# Editing a minibinder against a Frankiaceae DUF4177 domain-containing protein

Target sequence: MRRRRLGPGDTGVRNRRRDALRSGVMQTKWEYVTAPVLIHATKQILDNWGEDGWELVQIVPGPNPESLVAYFKRPRSQS

Starting binder: SPEVERRLRNALEMAKMFAEMYRKDFGLSLEEVFKFVDRISELRLSRMGASEEELEEFWRELEELKEEFRREVEAEEA

Computed backbone of the complex, before any changes:
């Protein structure tokens, strides 16, 4: 009973594919970039990065009151 | 393509803004500013799908921007 779960992918080929996905794909590798952000142009700058596929991770205060520092990430491309 | 051309122009405008912020707000040297601008531009362009000709034009325009930026900084220090 426990070893015979109801599932559409009980063939050996599907199981090997599923196992490969778990071991290879579930570990996302990230690349990061930091960039300055003006406080009065935040949406424009964030949307511009977002258009290129970058996800915002965090914004922190910059070196003066009108600048911020943003950390972005995206999945690494497969080489 | 018109979309790729637009994204490249946006990247150039952002490179100018980043150079100004790195210099003015972070106090970096011109060498450091240009190094960061180049790296950020490389990352943004890496998946844009631009042709070799479009990329060559971008880098040419970026070099012109750097030269103009250098002249502006040197004039302010005079």
């Amino acid at each position: 009973m426990r070893r015979r779960r109801l599932g559409p992918g009980d063939t050996g080929v599907r199981n090997r594919r599923r196992d490969a996905l778990r071991s290879g794909v579930m570990q996302t590798k990230w690349e990061y970039v930091t960039a300055p952000v003006l406080i009065h142009a935040t949406k424009q700058i964030l949307d511009n990065w977002g258009e290129d596929g970058w996800e915002l991770v965090q914004i922190v205060p910059g070196p003066n009151p009108e600048s911020l520092v943003a950390y972005f990430k995206r999945p690494r491309s497969q080489s | 393509s018109p979309e790729v051309e637009r994204r490249l122009r946006n990247a150039l405008e952002m490179a100018k803004m980043f150079a100004e912020m790195y210099r003015k707000d972070f106090g970096l040297s011109l060498e450091e500013v240009f190094k960061f601008v180049d790296r950020i531009s490389e990352l943004r362009l890496s998946r844009m799908g631009a042709s070799e000709e479009e990329l060559e034009e971008f880098w040419r325009e970026l070099e012109e921007l750097k030269e103009e930026f250098r002249r502006e900084v040197e004039a302010e220090e005079a």

The structures and binding effects here are all computed, so experiments might show something different.

## 1. R7Y and S46D

Under R7Y and S46D, predicted affinity moves sharply downward. The starting binder's Arg7, on helix 1, forms a salt bridge with target Asp52, and its Ser46, on helix 2, hydrogen-bonds to target Arg74. The candidate cannot be placed reliably, perhaps partly because tyrosine cannot keep that charge pair.

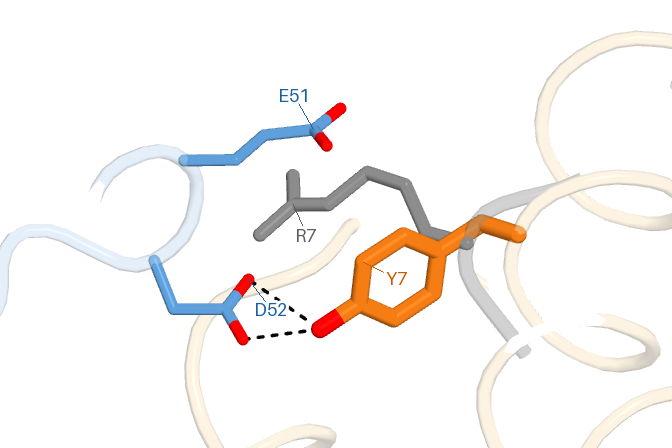
R7Y, with the old side chain gray, the new one orange, and target Glu51 and Asp52 blue. These views use one predicted model apiece and draw its polar contacts as dashes; the text goes by what most predictions agree on, which may be fewer bonds.

## 2. R47L and M48F

For the R47L and M48F variant, predicted affinity declines steeply. In the binder's loop, Arg47 pairs with target Glu31 and hydrogen-bonds to the target's Pro75 backbone, while Met48 only grazes target Asp52. No dependable pose emerges, and leucine could supply neither polar interaction.

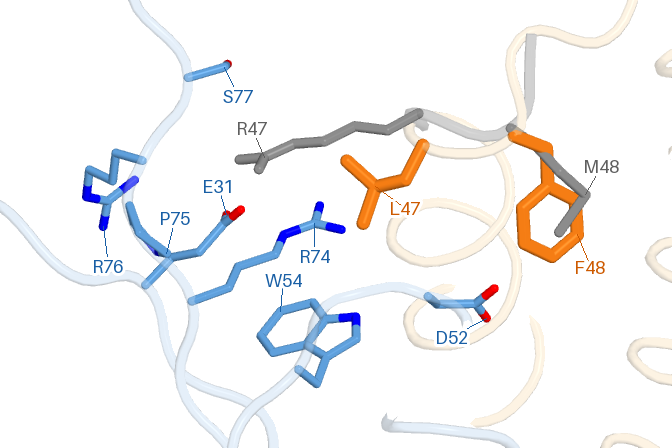
R47L and M48F overlaid on the earlier pose, near target Glu31, Asp52 and Pro75.

## 3. D25E and F26Y

With D25E and F26Y introduced, computed affinity falls a long way. Binder Asp25 hydrogen-bonds to target Asn64, and binder Phe26 rests against target Pro36, Pro63 and Val69. The new placement is uncertain; a longer acid or a hydroxyl on that nonpolar patch could each fit poorly.

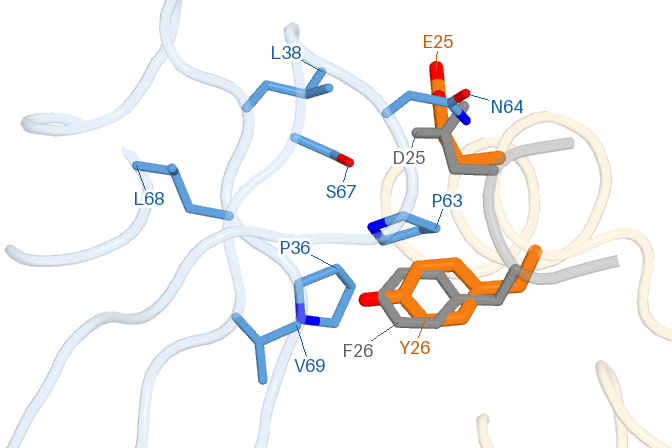
D25E and F26Y beside target Pro36, Pro63, Asn64 and Val69.

## 4. R7K and F26Y

Under R7K and F26Y, modelled affinity drops sharply. Lysine keeps the charge facing target Asp52 but lacks arginine's forked head, and tyrosine again adds polarity by the target's prolines. Without a trustworthy pose, either remains suspect.

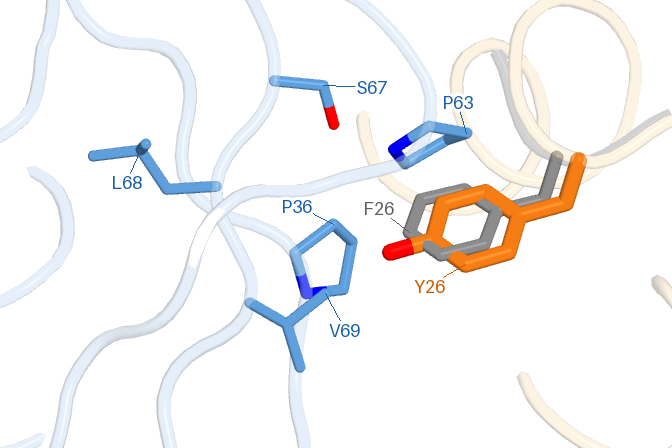
F26Y beside target Pro36, Pro63 and Val69.

## 5. N10V and M14V

For the N10V and M14V candidate, predicted affinity declines greatly. Binder Asn10 only brushes the target, but binder Met14 lies against target Ile45 and Asn48. The new complex is poorly defined; valine's short reach and weak helix preference may both matter.

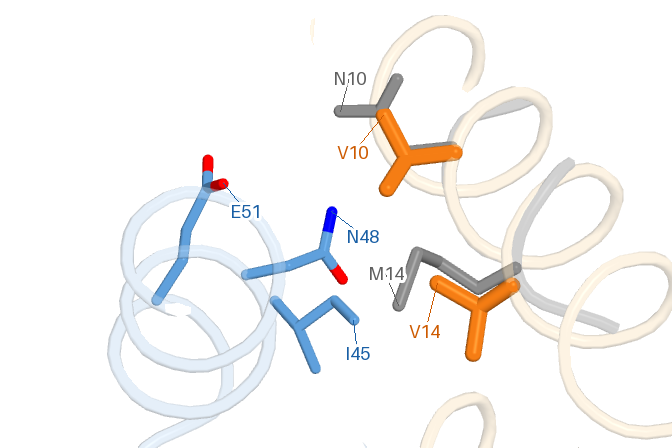
N10V and M14V overlaid on the earlier pose, near target Ile45, Asn48 and Glu51.

## 6. N10S and F18K

With N10S and F18K introduced, expected affinity falls steeply. Beyond trimming the binder's peripheral Asn10, this puts a positive charge where its Phe18 meets target Pro36 and Trp49. Lysine may suit those rings poorly, though there is no reliable pose to check.

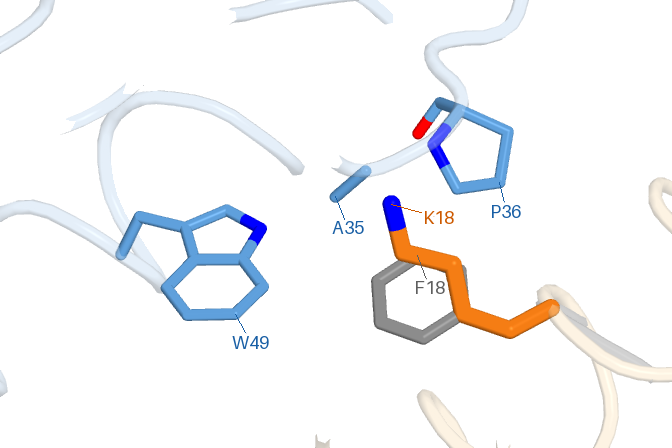
F18K overlaid on the earlier pose, near target Ala35, Pro36 and Trp49.

## 7. F26Y and L43R

Under F26Y and L43R, predicted affinity moves downward. Binder Arg43 keeps leucine's contact with target Val33 and its backbone hydrogen bond to target Arg74. Binder Tyr26 retains target Pro63 but loses Pro36 and Val69, making it the likelier cause.

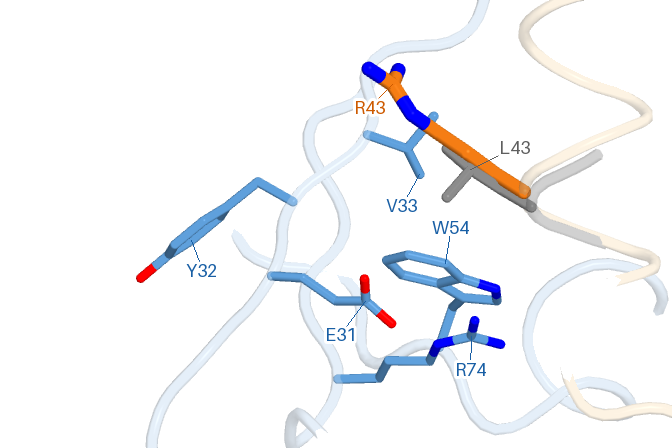
L43R beside target Val33, Trp54 and Arg74.

## 8. D25H and F36R

For the D25H and F36R variant, predicted affinity improves. Like aspartate, binder His25 hydrogen-bonds to target Asn64 and touches Ser67, but it also lies against Asn64 and Glu66. Removing a negative charge near that glutamate may help. Binder position 36 has no persistent contact before or after, while binder Asn10 gains a hydrogen bond to target Asn48. Both edits carry forward into the best design so far.

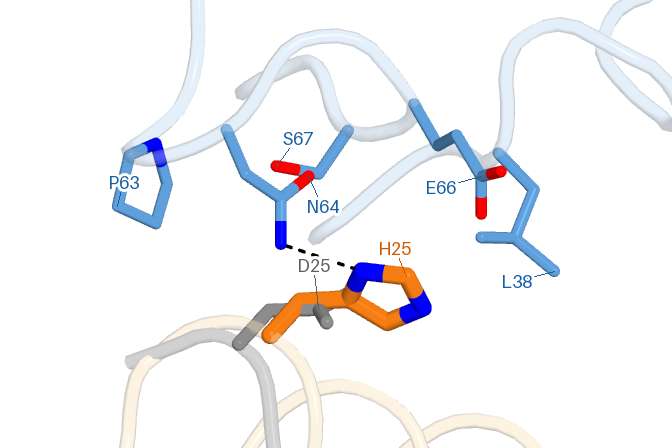
D25H beside target Asn64, Glu66 and Ser67.

## 9. R7Y and R47I

With R7Y and R47I introduced, computed affinity falls far below that of the best design so far. The edits remove the arginines paired with target Asp52 and Glu31, which may be why no convincing binding mode appears.

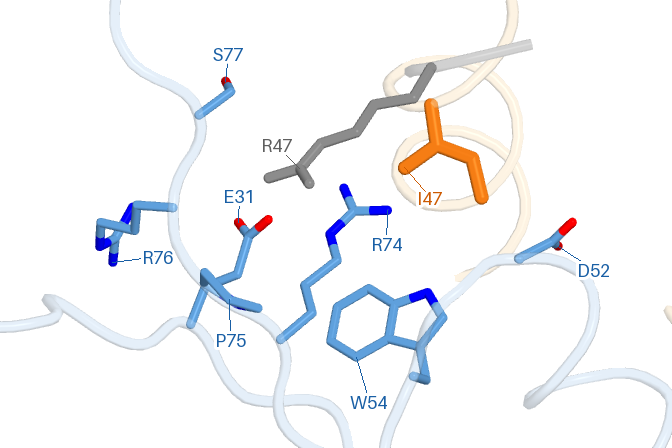
R47I overlaid on the earlier pose, near target Glu31, Arg74 and Pro75.

## 10. E20Y and I40L

Under E20Y and I40L, predicted affinity moves upward. Binder position 20 makes no lasting contact either way, and binder Leu40 touches target Ala35 and Trp49 just as isoleucine does. The hydrogen bonds from binder Asn10 and His25 disappear, so the contacts do not explain the gain; leucine's stronger helix preference might contribute. Both edits are kept.

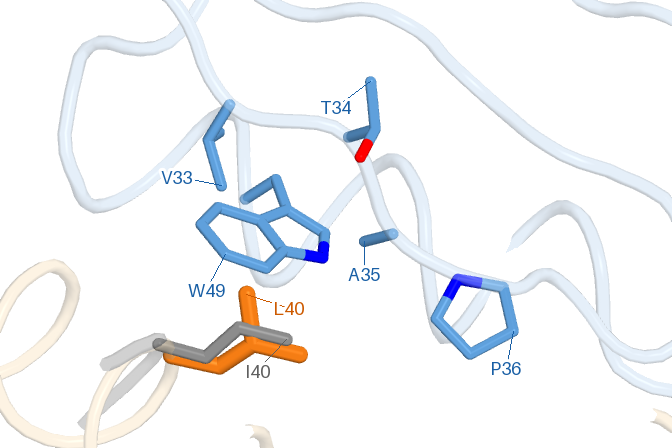
I40L beside target Ala35 and Trp49.

## 11. F18M and H25G

For the F18M and H25G candidate, modelled affinity declines sharply. Binder Met18 keeps target Pro36 but loses Trp49, and binder Leu40 leaves target Ala35. Glycine gives up histidine's packing along target Asn64, Glu66 and Ser67, and may also loosen the helix.

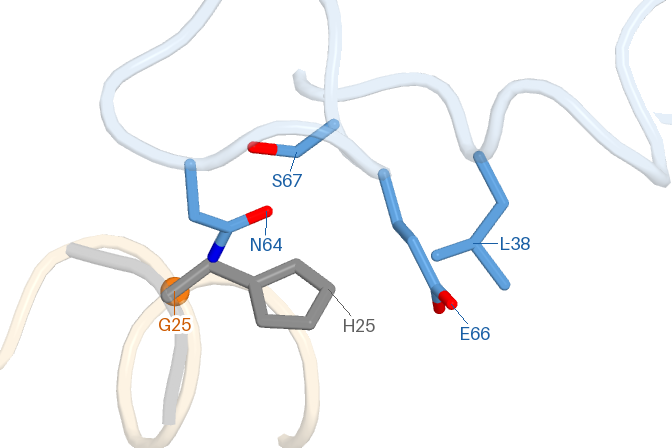
H25G beside target Asn64, Glu66 and Ser67.

## 12. H25Y and L40Y

With H25Y and L40Y introduced, predicted affinity falls heavily. Binder Tyr25 trades target Ser67 for Leu38 and adds a backbone hydrogen bond to Asn64. Binder Tyr40 keeps target Trp49 but loses Ala35, and binder Leu43 loses its backbone bond to target Arg74. The larger rings may shift how the helices sit.

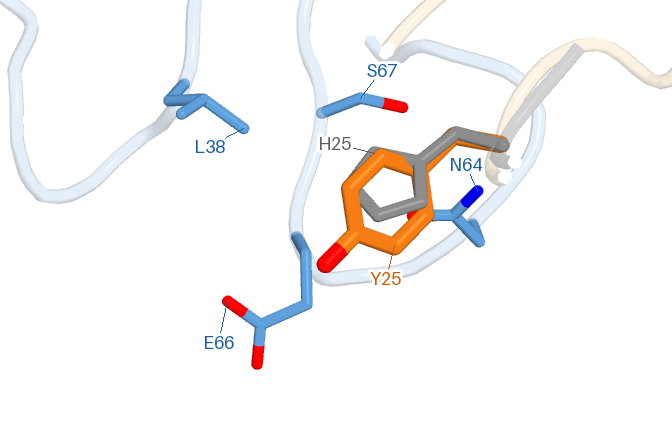
H25Y near target Leu38, Asn64 and Glu66, with the old binder overlaid on the new pose.

## 13. F18L and F26M

Under F18L and F26M, computed affinity moves far downward. Binder Leu18 loses target Trp49, binder Met26 loses target Pro36 and Val69, and binder Leu40 slips off target Ala35. Both replacements are hydrophobic, so shape appears to matter too.

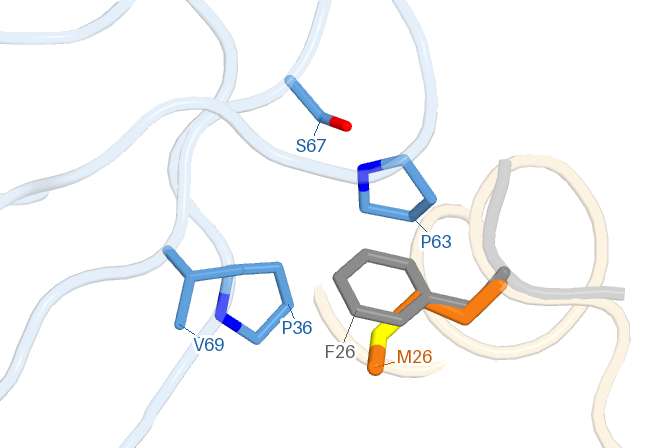
F26M beside target Pro36, Pro63 and Val69.

## 14. R44K and R47G

For the R44K and R47G variant, predicted affinity holds roughly steady. Binder Lys44 preserves arginine's hydrogen bond to target Asn48, contact with Trp49 and salt bridge to Asp52. Binder Gly47 sheds all of arginine's contacts, and binder Leu43 loses its backbone bond. A new bond from binder Arg7 to the target's Glu51 backbone may compensate. Binder Arg47 thus looks dispensable here, but neither edit is kept.

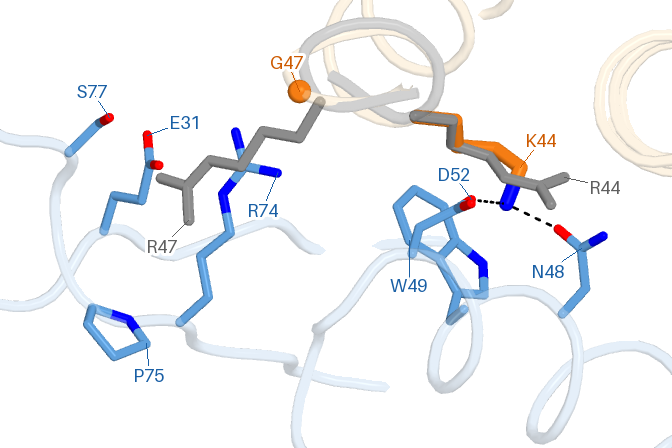
R44K and R47G beside target Glu31, Asn48, Trp49 and Asp52.

## 15. F26H and R44Y

With F26H and R44Y introduced, expected affinity falls sharply. Histidine brings polarity to the target's proline patch, and tyrosine cannot reproduce binder Arg44's salt bridge to target Asp52. Either could matter, but the geometry is too uncertain to say.

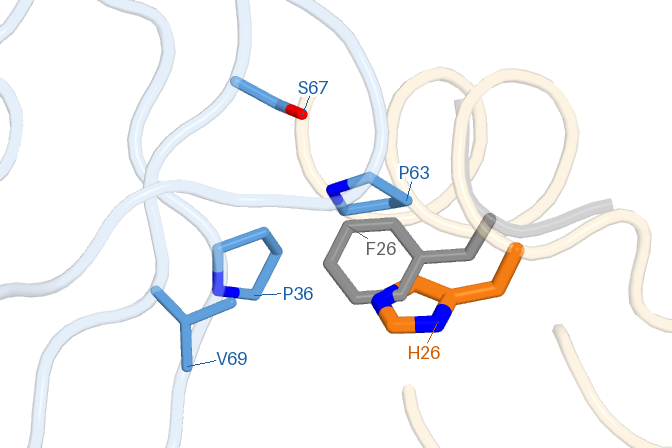
F26H overlaid on the earlier pose, near target Pro36, Pro63 and Val69.

## 16. R7N and R47Y

Under R7N and R47Y, predicted affinity drops steeply. The charges paired with target Asp52 and Glu31 are gone, and no credible pose results. Since candidate 14 tolerates losing binder Arg47, suspicion leans toward position 7, although tyrosine is much bulkier than glycine.

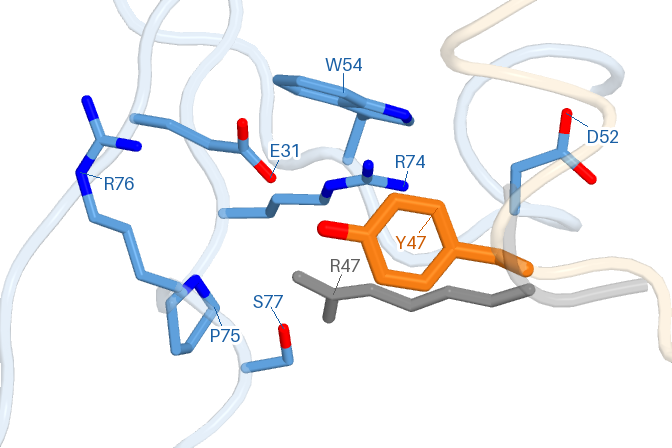
R47Y overlaid on the earlier pose, near target Glu31, Arg74 and Pro75.

## 17. M17V and F26H

For the M17V and F26H candidate, modelled affinity declines greatly. Binder Val17 trades target Ala41 and Ile45 for Leu38. Binder His26 hydrogen-bonds to target Ser67, which binder Met21 now also touches, but leaves target Pro36 and Val69; binder Leu40 loses target Ala35. The new contacts apparently cannot repay the lost nonpolar packing.

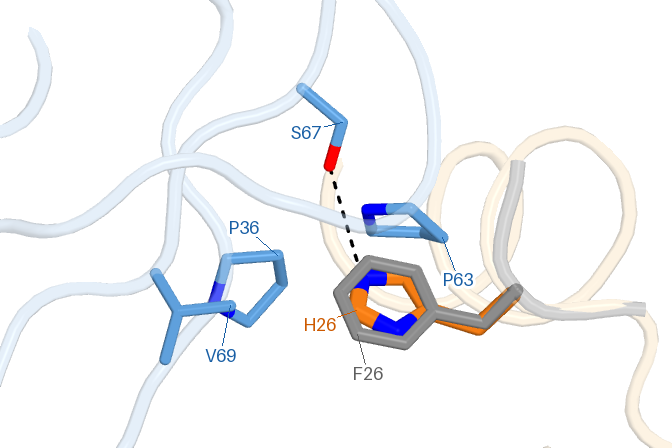
F26H beside target Pro36, Pro63, Ser67 and Val69.

## 18. F18E and Y22L

With F18E and Y22L introduced, predicted affinity rises. Binder Glu18 only skims target Pro36 and Trp49, while binder Leu22 keeps tyrosine's contact with that proline. Binder Met14 now reaches target Trp49, and binder Arg7 gains a salt bridge to target Glu51 and a hydrogen bond to its backbone. These gains may outweigh the loss of binder Leu40's contact with target Ala35, binder Leu43's backbone bond and binder Arg44's salt bridge. Both edits are kept, and neither can be credited alone.

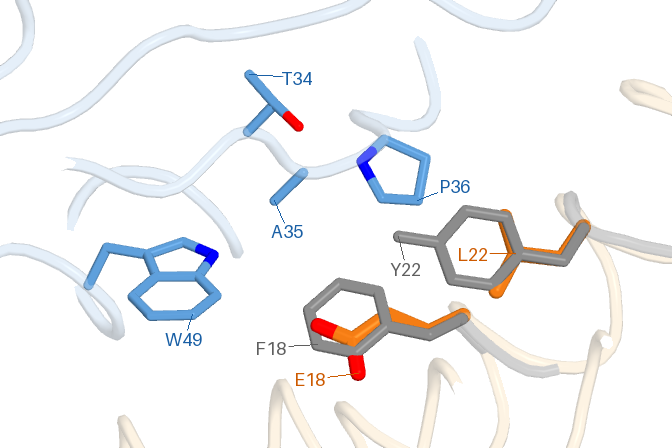
F18E and Y22L beside target Pro36 and Trp49.

## What this target wants

The best design overall is candidate 18, predicted to bind far better than the start. It carries F18E, E20Y, Y22L, D25H, F36R and I40L.

Final binder: SPEVERRLRNALEMAKMEAYMLRKHFGLSLEEVFKRVDRLSELRLSRMGASEEELEEFWRELEELKEEFRREVEAEEA

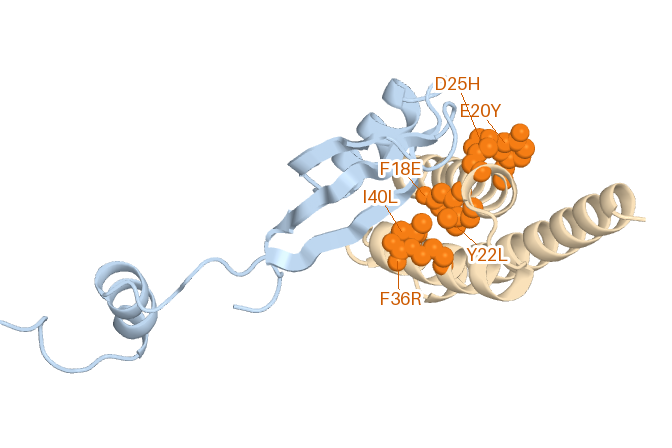
The final complex, with the target pale blue, the binder pale orange and the changed side chains as orange spheres.

The predictions favor a nonpolar binding face. On helix 1, binder Met14, Met17, Met21 and Leu22 cover the target's Pro36 to Leu38 stretch, Ile45 and Trp49. On helix 2, binder Leu40 and Leu43 meet target Trp49, Val33 and Trp54. Binder position 26 appears to want phenylalanine against target Pro36, Pro63 and Val69: every candidate with tyrosine, histidine or methionine there fares worse, though always alongside another edit. Binder position 18 need not be aromatic, at least with Leu22 present.

Around that face, the predictions favor binder Arg7 against target Glu51 and Asp52, binder His25 beside target Asn64, Glu66 and Ser67, and a long, positive hydrogen-bond donor at binder position 44 for target Asn48. In the final model, binder Arg36 also bonds to the target's Thr34 backbone, binder Ser46 to target Arg74, and binder Arg47 to target Glu31, though that last pairing seems optional. The changes to avoid are replacing binder Arg7 or Phe26, shortening its Met14 or Met17, and putting glycine at 25 or tyrosines at 25 and 40, with the caution that each lesson is inferred from paired edits.